Side chains at the interface of a minibinder and an FeS cluster biogenesis protein

The target is an FeS cluster biogenesis domain-containing protein from Burkholderiales, or possibly one domain of it.

Target sequence: MITVTPAAARQILIAAEQAGMEEPLLRIAARFDDDTDELEIGMGFDDRREQDEEIRSEGVILLVSPTSRVPLEGTVLDYVETAPDEFRFVFGRDPQHED

The site centres on a target strand running from Glu38 to Phe45, whose backbone is available for pairing. Hydrophobic side chains along it are bordered by charged target residues, including Arg31, Asp47 and Arg88.

The starting minibinder has 78 residues: QKSAFLPFYLLIENDDYNAEAILSGDDGDLEIRGENKNGDRLEKRFRLSDKFKKFSDELWEKMAKIIKKFLKEFEKKQ

Predicted starting complex, target first:
């Protein structure tokens, strides 16, 4: 199951507030292309869709479609300083999944 | 305090590289950053004419196509 850190959640809620969203829903989706051996992970604000799983993590509501559930298993969304005064979202693995 | 605009984010990775792209909702700026397993780095910026504030499969496919095309050019220079 995907989770977010408190730091990531805080920044998501700030972004939502600045965009004027009262109930922000963050879609996180993953695709794996067996032919190219590529993993793609995308996120952005969205509306609810049929069959979405809604996950509340650290005060943020995440939307995950059925096809993204397995690819996102054990994933953690963090918000980290990659350079002085430069912060970015990063996707990592839950330590229990050996990364 | 920096503005954390979250318009759209896409990460693509395999054994040979990882690449991420961030599309800013303010200006339509698409920033691509990548690194291959040799430590060679890629940074490039594009401007899209539209501003995006919402996830869509169409946007995903467009961004993925741009990133993959750019990575292929990166590989050819090596």
């Amino acid at each position: 199951m995907i989770t977010v850190t408190p730091a990531a959640a805080r920044q998501i809620l700030i972004a939502a507030e600045q965009a004027g969203m009262e109930e922000p829903l963050l879609r996180i989706a993953a695709r794996f292309d067996d032919d190219t051996d590529e993993l793609e992970i995308g996120m952005g604000f969205d509306d609810r869709r049929e069959q979405d799983e809604e996950i509340r993590s650290e005060g943020v509501i995440l939307l995950v479609s059925p096809t993204s559930r397995v690819p996102l298993e054990g994933t953690v969304l963090d918000y980290v300083e990659t350079a002085p005064d430069e912060f970015r979202f990063v996707f990592g693995r839950d330590p229990q999944h050996e990364d | 305090q920096k503005s954390a605009f979250l318009p759209f984010y896409l990460l693509i990775e395999n054994d040979d590289y990882n690449a991420e792209a961030i599309l800013s909702g303010d200006d339509g700026d698409l920033e691509i950053r990548g690194e291959n397993k040799n430590g060679d780095r890629l940074e490039k910026r594009f401007r899209l004419s539209d501003k995006f504030k919402k996830f869509s499969d169409e946007l995903w496919e467009k961004m993925a196509k741009i990133i993959k095309k750019f990575l292929k050019e990166f590989e050819k220079k090596q």

Binder Tyr9, Leu11 and Glu13, in the first strand, form backbone hydrogen bonds with target Met43, Ile41 and Leu39, while loops and a helix add side-chain contacts. Each mutant carries swaps in the binder and is compared with the parent sequence, the best design up to that point. All structures and effects described here are predictions from a model, with no experimental test behind them.

1. Changing leucine 6 to methionine, leucine 11 to aspartate, glutamate 20 to proline and phenylalanine 55 to tyrosine is predicted to weaken binding greatly. No reliable bound structure emerges. Aspartate puts a charge where leucine meets target Ile41, and proline removes a salt bridge to target Arg88 and may disrupt the binder's second strand. Either could contribute.

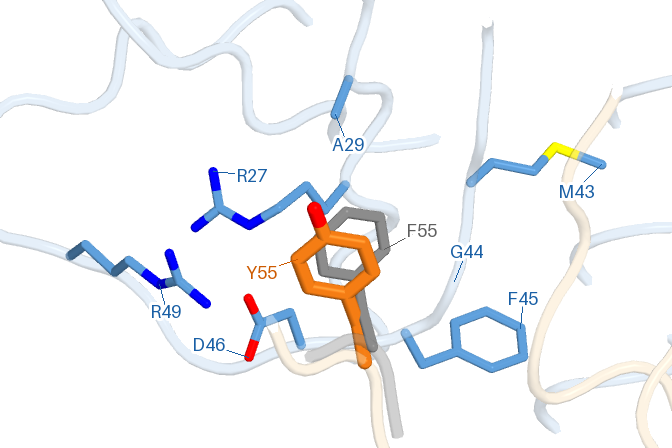
Phenylalanine 55 to tyrosine near target Arg27, Met43 and Phe45, with the old side chain gray, the new one orange and target residues blue. In every panel, a dashed line is a polar contact in that particular model; a bond that most other predictions lack is treated as absent in the text.

2. With leucine 10 to isoleucine, phenylalanine 55 to tryptophan, tryptophan 60 to isoleucine and glutamate 61 to tryptophan, the mutant ranks far lower. Its placement is uncertain. In the parent's helix, Trp60 covers target Ala29, Arg31 and Glu40 through Gly42, and Glu61 pairs with that arginine. Rearranging bulk and removing charge plausibly spoils this fit.

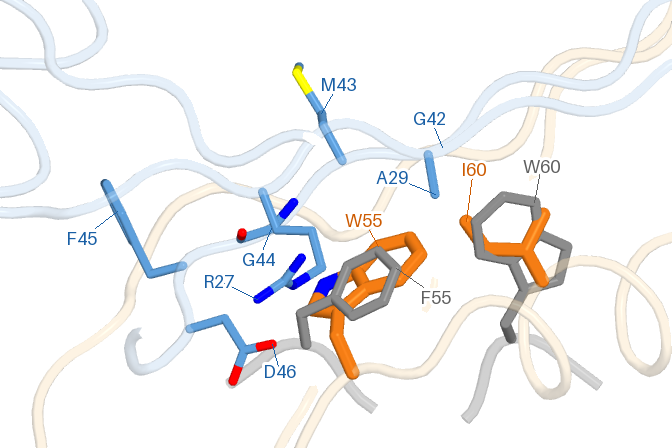
Phenylalanine 55 to tryptophan and tryptophan 60 to isoleucine, with target Arg27, Ala29 and Met43.

3. Computed binding goes down sharply with lysine 2 to arginine, leucine 10 to glutamine, lysine 54 to alanine and glutamate 61 to proline. The complex cannot be modelled reliably. The swaps at 54 and 61 remove the salt-bridge partners of target Asp47 and Arg31, and proline may also distort the helix.

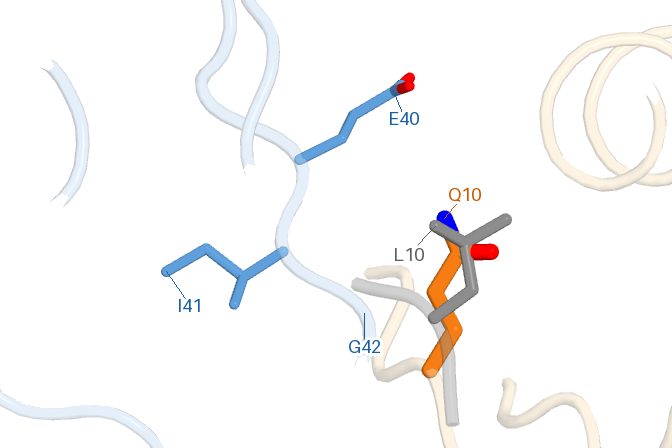
Leucine 10 to glutamine beside target Glu40, Ile41 and Gly42.

4. For tyrosine 17 to glutamate, isoleucine 22 to valine, phenylalanine 55 to aspartate and lysine 68 to leucine, the predicted effect is strongly negative. The parent's Tyr17 hydrogen-bonds to target Glu38, and its Lys68 pairs with target Glu38 and Glu40. The new contacts are uncertain, but adding acids and removing a base near acidic target residues probably creates repulsion.

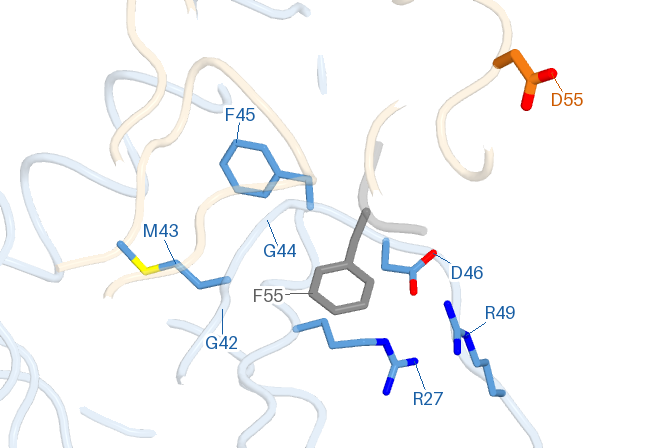
Phenylalanine 55 to aspartate, overlaid on the parent's pose, near target Arg27, Met43 and Asp46.

5. Swapping glutamate 13 to methionine is predicted to strengthen binding. This strand position keeps its backbone hydrogen bond to target Leu39 and now also packs against that leucine, which likely suits a nonpolar neighbour better than an acid. Binder Tyr17 and Phe55 gain packing with target Glu38 and Ala29, respectively. This mutant becomes the parent sequence.

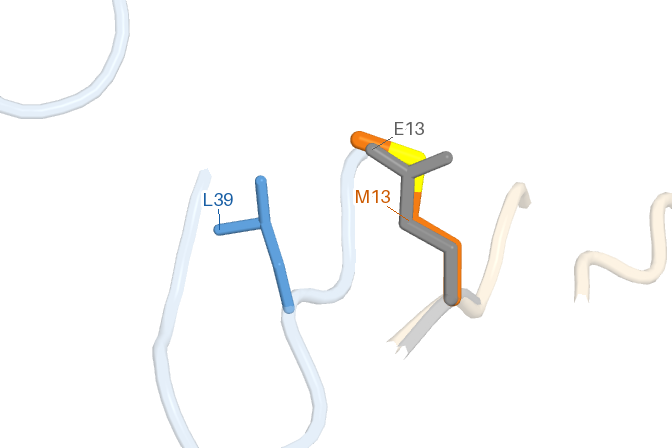
Glutamate 13 to methionine beside target Leu39.

6. Combining tyrosine 9 to phenylalanine, leucine 10 to isoleucine, tyrosine 17 to phenylalanine and arginine 33 to aspartate sends computed binding far down. No dependable pose results. Position 17 loses the hydroxyl that can bond to target Glu38, and an acid replaces the third-strand arginine paired with target Glu86. These polar losses may matter, though neither is isolated.

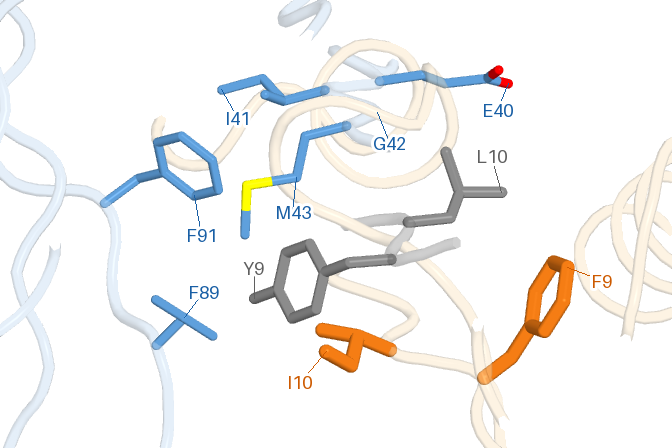
Tyrosine 9 to phenylalanine and leucine 10 to isoleucine, overlaid on the parent's pose, with target Ile41, Met43 and Phe91.

7. On its own, phenylalanine 55 to aspartate is predicted to diminish binding severely. The parent's ring extends from a loop to meet target Arg27, Ala29, Met43, Gly44 and Asp46, whereas the mutant has no convincing placement. A short, charged side chain presumably cannot fill that space and may repel target Asp46.

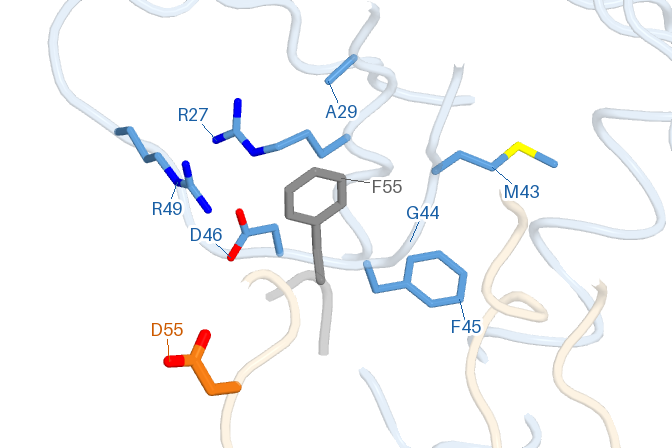
Phenylalanine 55 to aspartate, overlaid on the parent's pose, among target Arg27, Ala29, Met43 and Asp46.

8. A mutant carrying phenylalanine 5 to tryptophan, glutamate 31 to isoleucine, phenylalanine 55 to leucine and glutamate 61 to arginine ranks much lower. Loop position 5 lets go of target Leu26, Met43, Phe45 and Phe89, and binder Leu55 retains only target Arg27. The glutamates' salt bridges to target Arg88 and Arg31 also vanish, so the cost is probably shared.

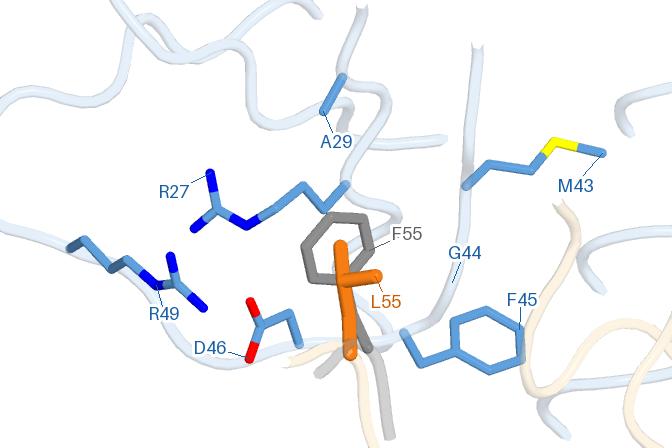
Phenylalanine 55 to leucine with target Arg27, Met43 and Phe45.

9. The predicted effect of leucine 11 to valine, tyrosine 17 to phenylalanine, glutamate 31 to valine and tryptophan 60 to phenylalanine is negative. Binder Val11 keeps the backbone bond to target Ile41 but stops packing against it. Positions 17 and 60 lose hydrogen bonds to target Glu38 and Glu40, and position 31 loses its pairing with target Arg88. A new salt bridge from binder Asp57 to target Arg49 apparently does not compensate.

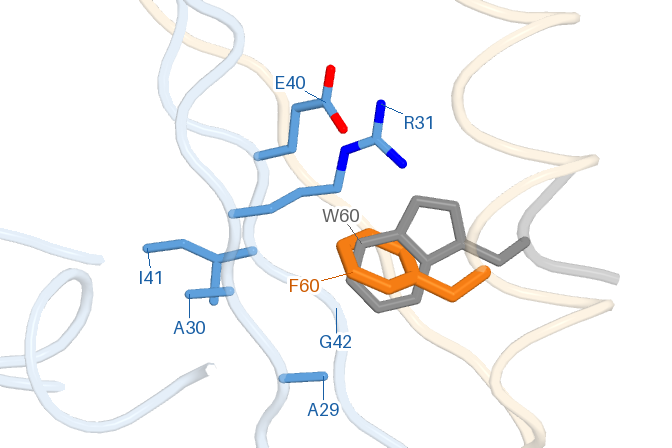
Tryptophan 60 to phenylalanine near target Ala29, Arg31 and Glu40.

10. The predicted effect of phenylalanine 5 to tyrosine, leucine 11 to valine, tryptophan 60 to phenylalanine and alanine 64 to arginine is positive. On the helix, Ala64 hardly reaches target Glu40, whereas Arg64 forms salt bridges with target Asp33 and Glu40, despite lying near target Arg31. Binder Phe60 rests only on target Ala29, Tyr5 shifts to target Ala19, and Val11 holds target Ile41. Because Val11 and Phe60 also occur in mutant 9, the arginine is a plausible but unproven source of the gain. All four swaps join Met13 in the parent sequence.

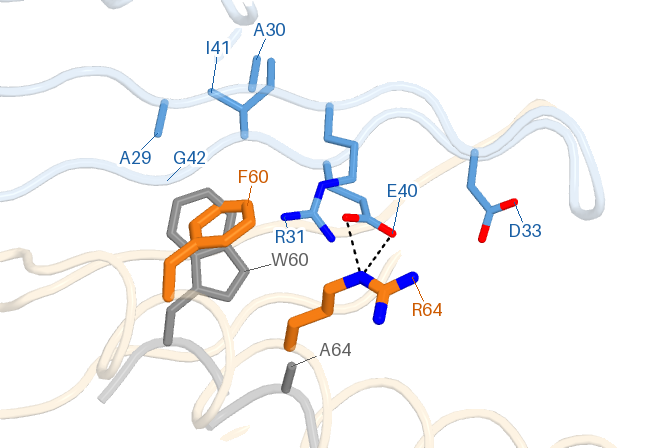
Tryptophan 60 to phenylalanine and alanine 64 to arginine, with target Ala29, Arg31, Asp33 and Glu40.

11. Changing leucine 6 to glycine leaves computed binding about the same. This loop position gives up its packing against target Phe45 and Phe89, which suggests that a visible hydrophobic contact can contribute little overall. The parent keeps leucine.

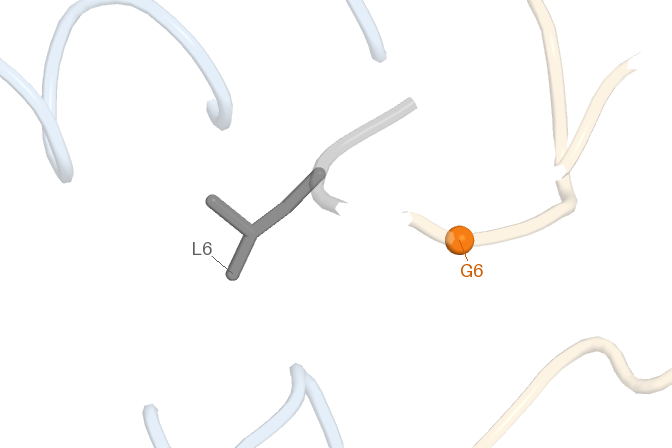
Leucine 6 to glycine, with the old binder overlaid on the new pose and no target residue near enough to draw.

12. Together, alanine 4 to asparagine, leucine 6 to phenylalanine, methionine 13 to isoleucine and phenylalanine 55 to leucine are predicted to weaken binding. Position 4 leaves target Gln18, and position 6 trades target Phe89 for Ala15. Binder Ile13 and Leu55 keep their backbone bonds but lose packing with target Leu39 and Gly42, respectively. A generally looser fit may explain the decline.

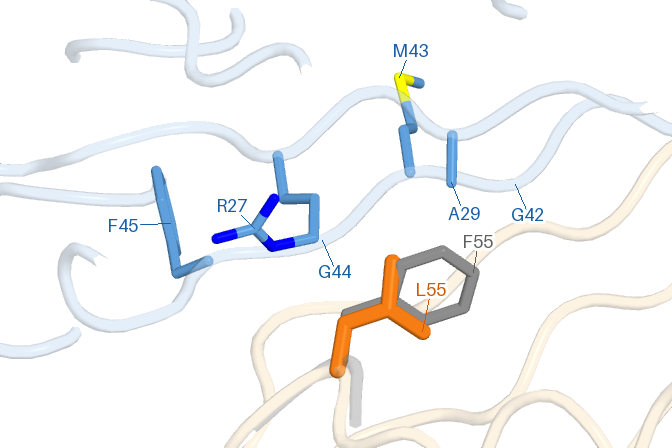
Phenylalanine 55 to leucine beside target Arg27, Gly42 and Met43.

13. With phenylalanine 55 to histidine, the mutant ranks lower. Histidine preserves the backbone bond to target Phe45 and touches target Asp46, but loses target Gly42, Met43 and the hydrogen bond to Arg49. A smaller, more polar ring seems less suited to this surface.

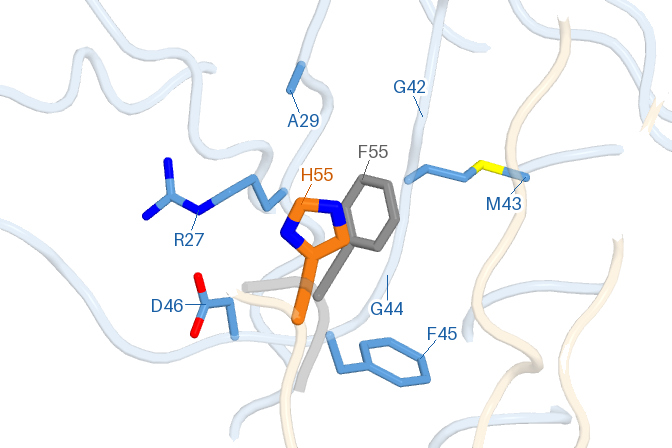
Phenylalanine 55 to histidine among target Arg27, Gly42, Met43 and Asp46.

14. Swapping leucine 6 to lysine, methionine 13 to glutamine, asparagine 14 to glycine and arginine 64 to lysine drives computed binding steeply down. The binder's position becomes uncertain. Polar side chains replace those against target Phe45, Phe89 and Leu39, and glycine may loosen the strand where Asn14 bonds to the backbone of target Thr36. The individual effects cannot be separated.

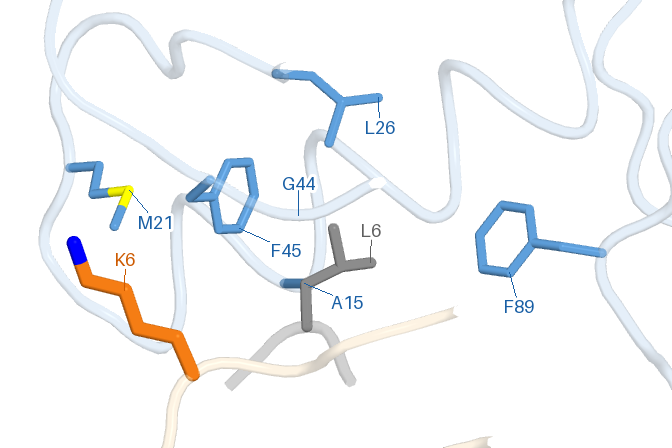
Leucine 6 to lysine, overlaid on the parent's pose, near target Leu26, Phe45 and Phe89.

15. For alanine 4 to serine, the predicted effect is roughly neutral. Alanine in this loop rests against target Gln18, while serine only grazes target Ala15 and Gln18. Binder Tyr9 also loses its hydrogen bond to the backbone of target Phe89, apparently at little cost. The swap is not kept.

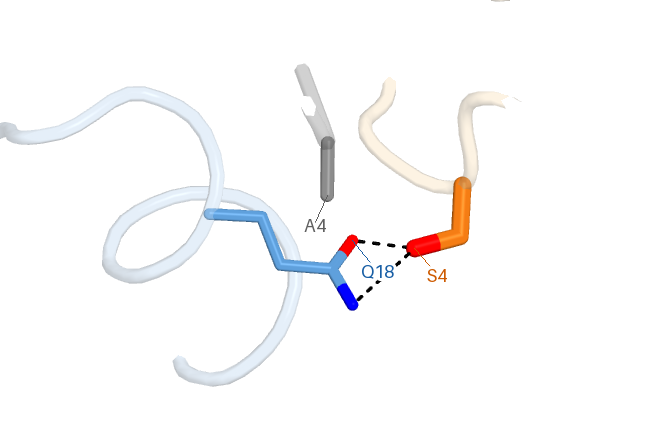
Alanine 4 to serine beside target Gln18, with the old binder overlaid on the new pose.

16. The leucine 6 to isoleucine mutant ranks about level with the parent sequence. Isoleucine retains target Phe45 and Phe89 and adds target Ile12 and Ala15. The extra contacts bring no evident benefit, and leucine stays.

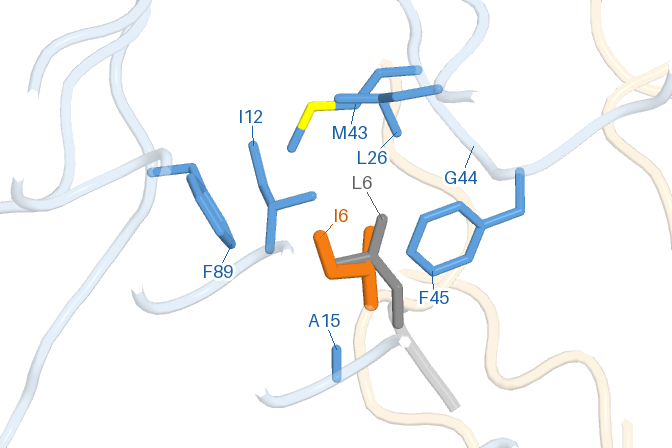
Leucine 6 to isoleucine with target Ile12, Ala15, Phe45 and Phe89.

17. Introducing phenylalanine 8 to glutamate, glutamate 20 to arginine, phenylalanine 60 to glutamate and leucine 71 to alanine is predicted to diminish binding greatly. No trustworthy complex is obtained. Acids replace the rings lying on target Gly44 and Ala29, and the partner of target Arg88 turns positive, so both lost packing and repulsion are plausible causes.

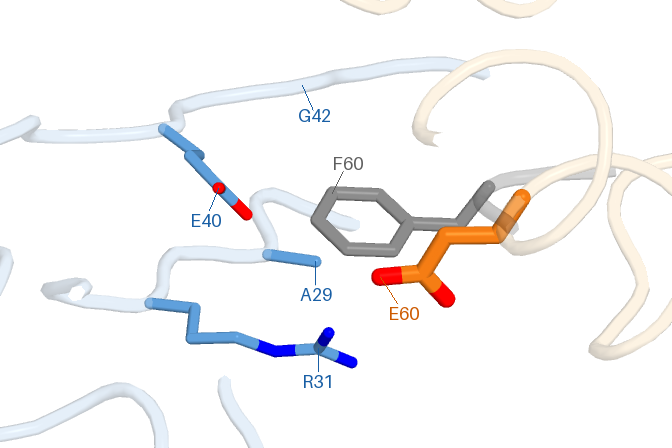
Phenylalanine 60 to glutamate, overlaid on the parent's pose, near target Ala29, Arg31 and Glu40.

18. Computed binding holds roughly steady with lysine 54 to tyrosine. Both side chains lie against target Asp46 and Asp47, but tyrosine loses the salt bridge to the latter. That bridge may be dispensable, or offset by new packing between binder Tyr5 and target Gln18. The parent retains lysine.

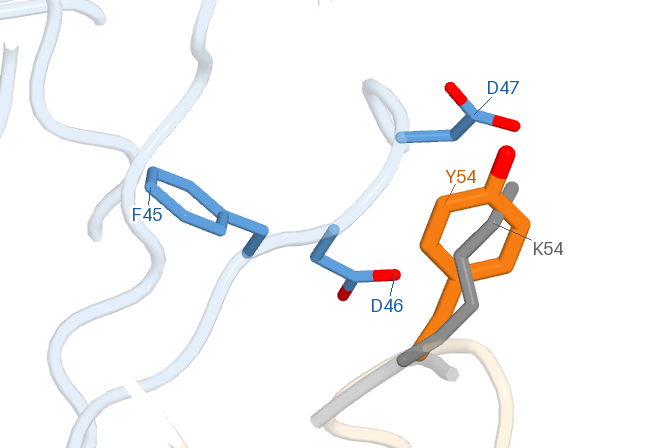
Lysine 54 to tyrosine beside target Phe45, Asp46 and Asp47.

19. Changing serine 56 to tyrosine is predicted to weaken binding. Either loop residue only brushes target Arg49, and binder Leu6 even gains contact with target Met43. The contacts do not explain this result.

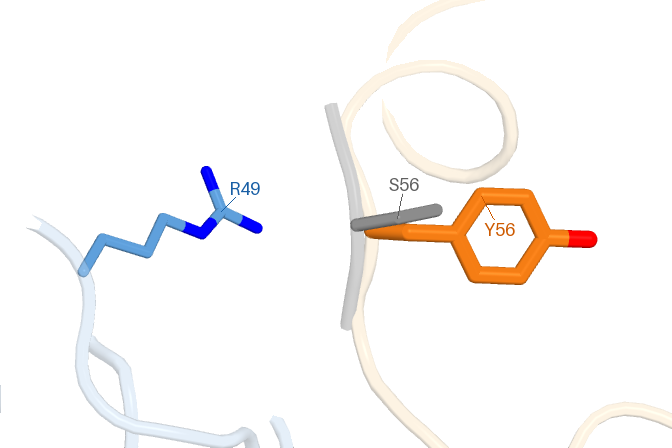
Serine 56 to tyrosine near target Arg49.

The best design overall is mutant 10, which ranks far higher than the start and has a confidently predicted interface. It carries phenylalanine 5 to tyrosine, leucine 11 to valine, glutamate 13 to methionine, tryptophan 60 to phenylalanine and alanine 64 to arginine.

Final sequence: QKSAYLPFYLVIMNDDYNAEAILSGDDGDLEIRGENKNGDRLEKRFRLSDKFKKFSDELFEKMRKIIKKFLKEFEKKQ

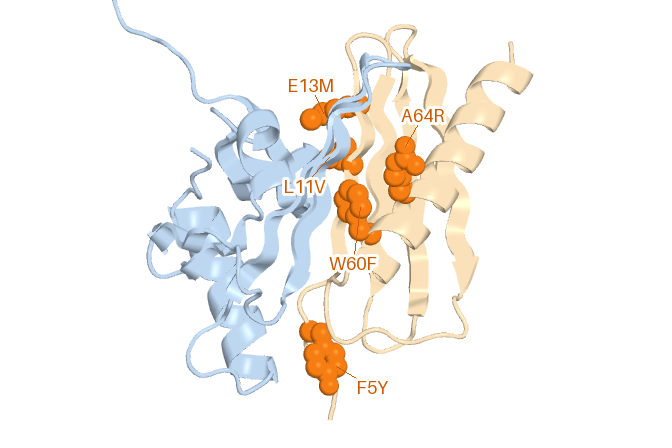
The whole final complex, with the target pale blue, the binder pale orange and side chains that differ from the start as orange spheres.

The predictions favor a binder strand that pairs with target Met43, Ile41 and Leu39 through positions 9, 11 and 13 and covers them with largely nonpolar side chains. Methionine at 13 is the one gain traced to a single swap. They also favor phenylalanine at binder position 55, where histidine lowers computed binding and aspartate lowers it drastically.

Around this core, the favored helix has an aromatic ring at 60 over target Ala29, glutamate at 61 opposite target Arg31, and positive side chains at 64 and 68 facing the target's acidic Asp33, Glu38 and Glu40. Binder Tyr17, Glu20 and Arg33 complement target Glu38, Arg88 and Glu86, respectively. Support for these surrounding positions is less direct, since they change only in combination.

Binder positions 4, 6 and 54 tolerate the single swaps tried. The predictions argue against small or polar residues at 55 and tyrosine at 56, and more tentatively against proline in the strands or helix, charges at hydrophobic contacts, and charge reversals at salt bridges.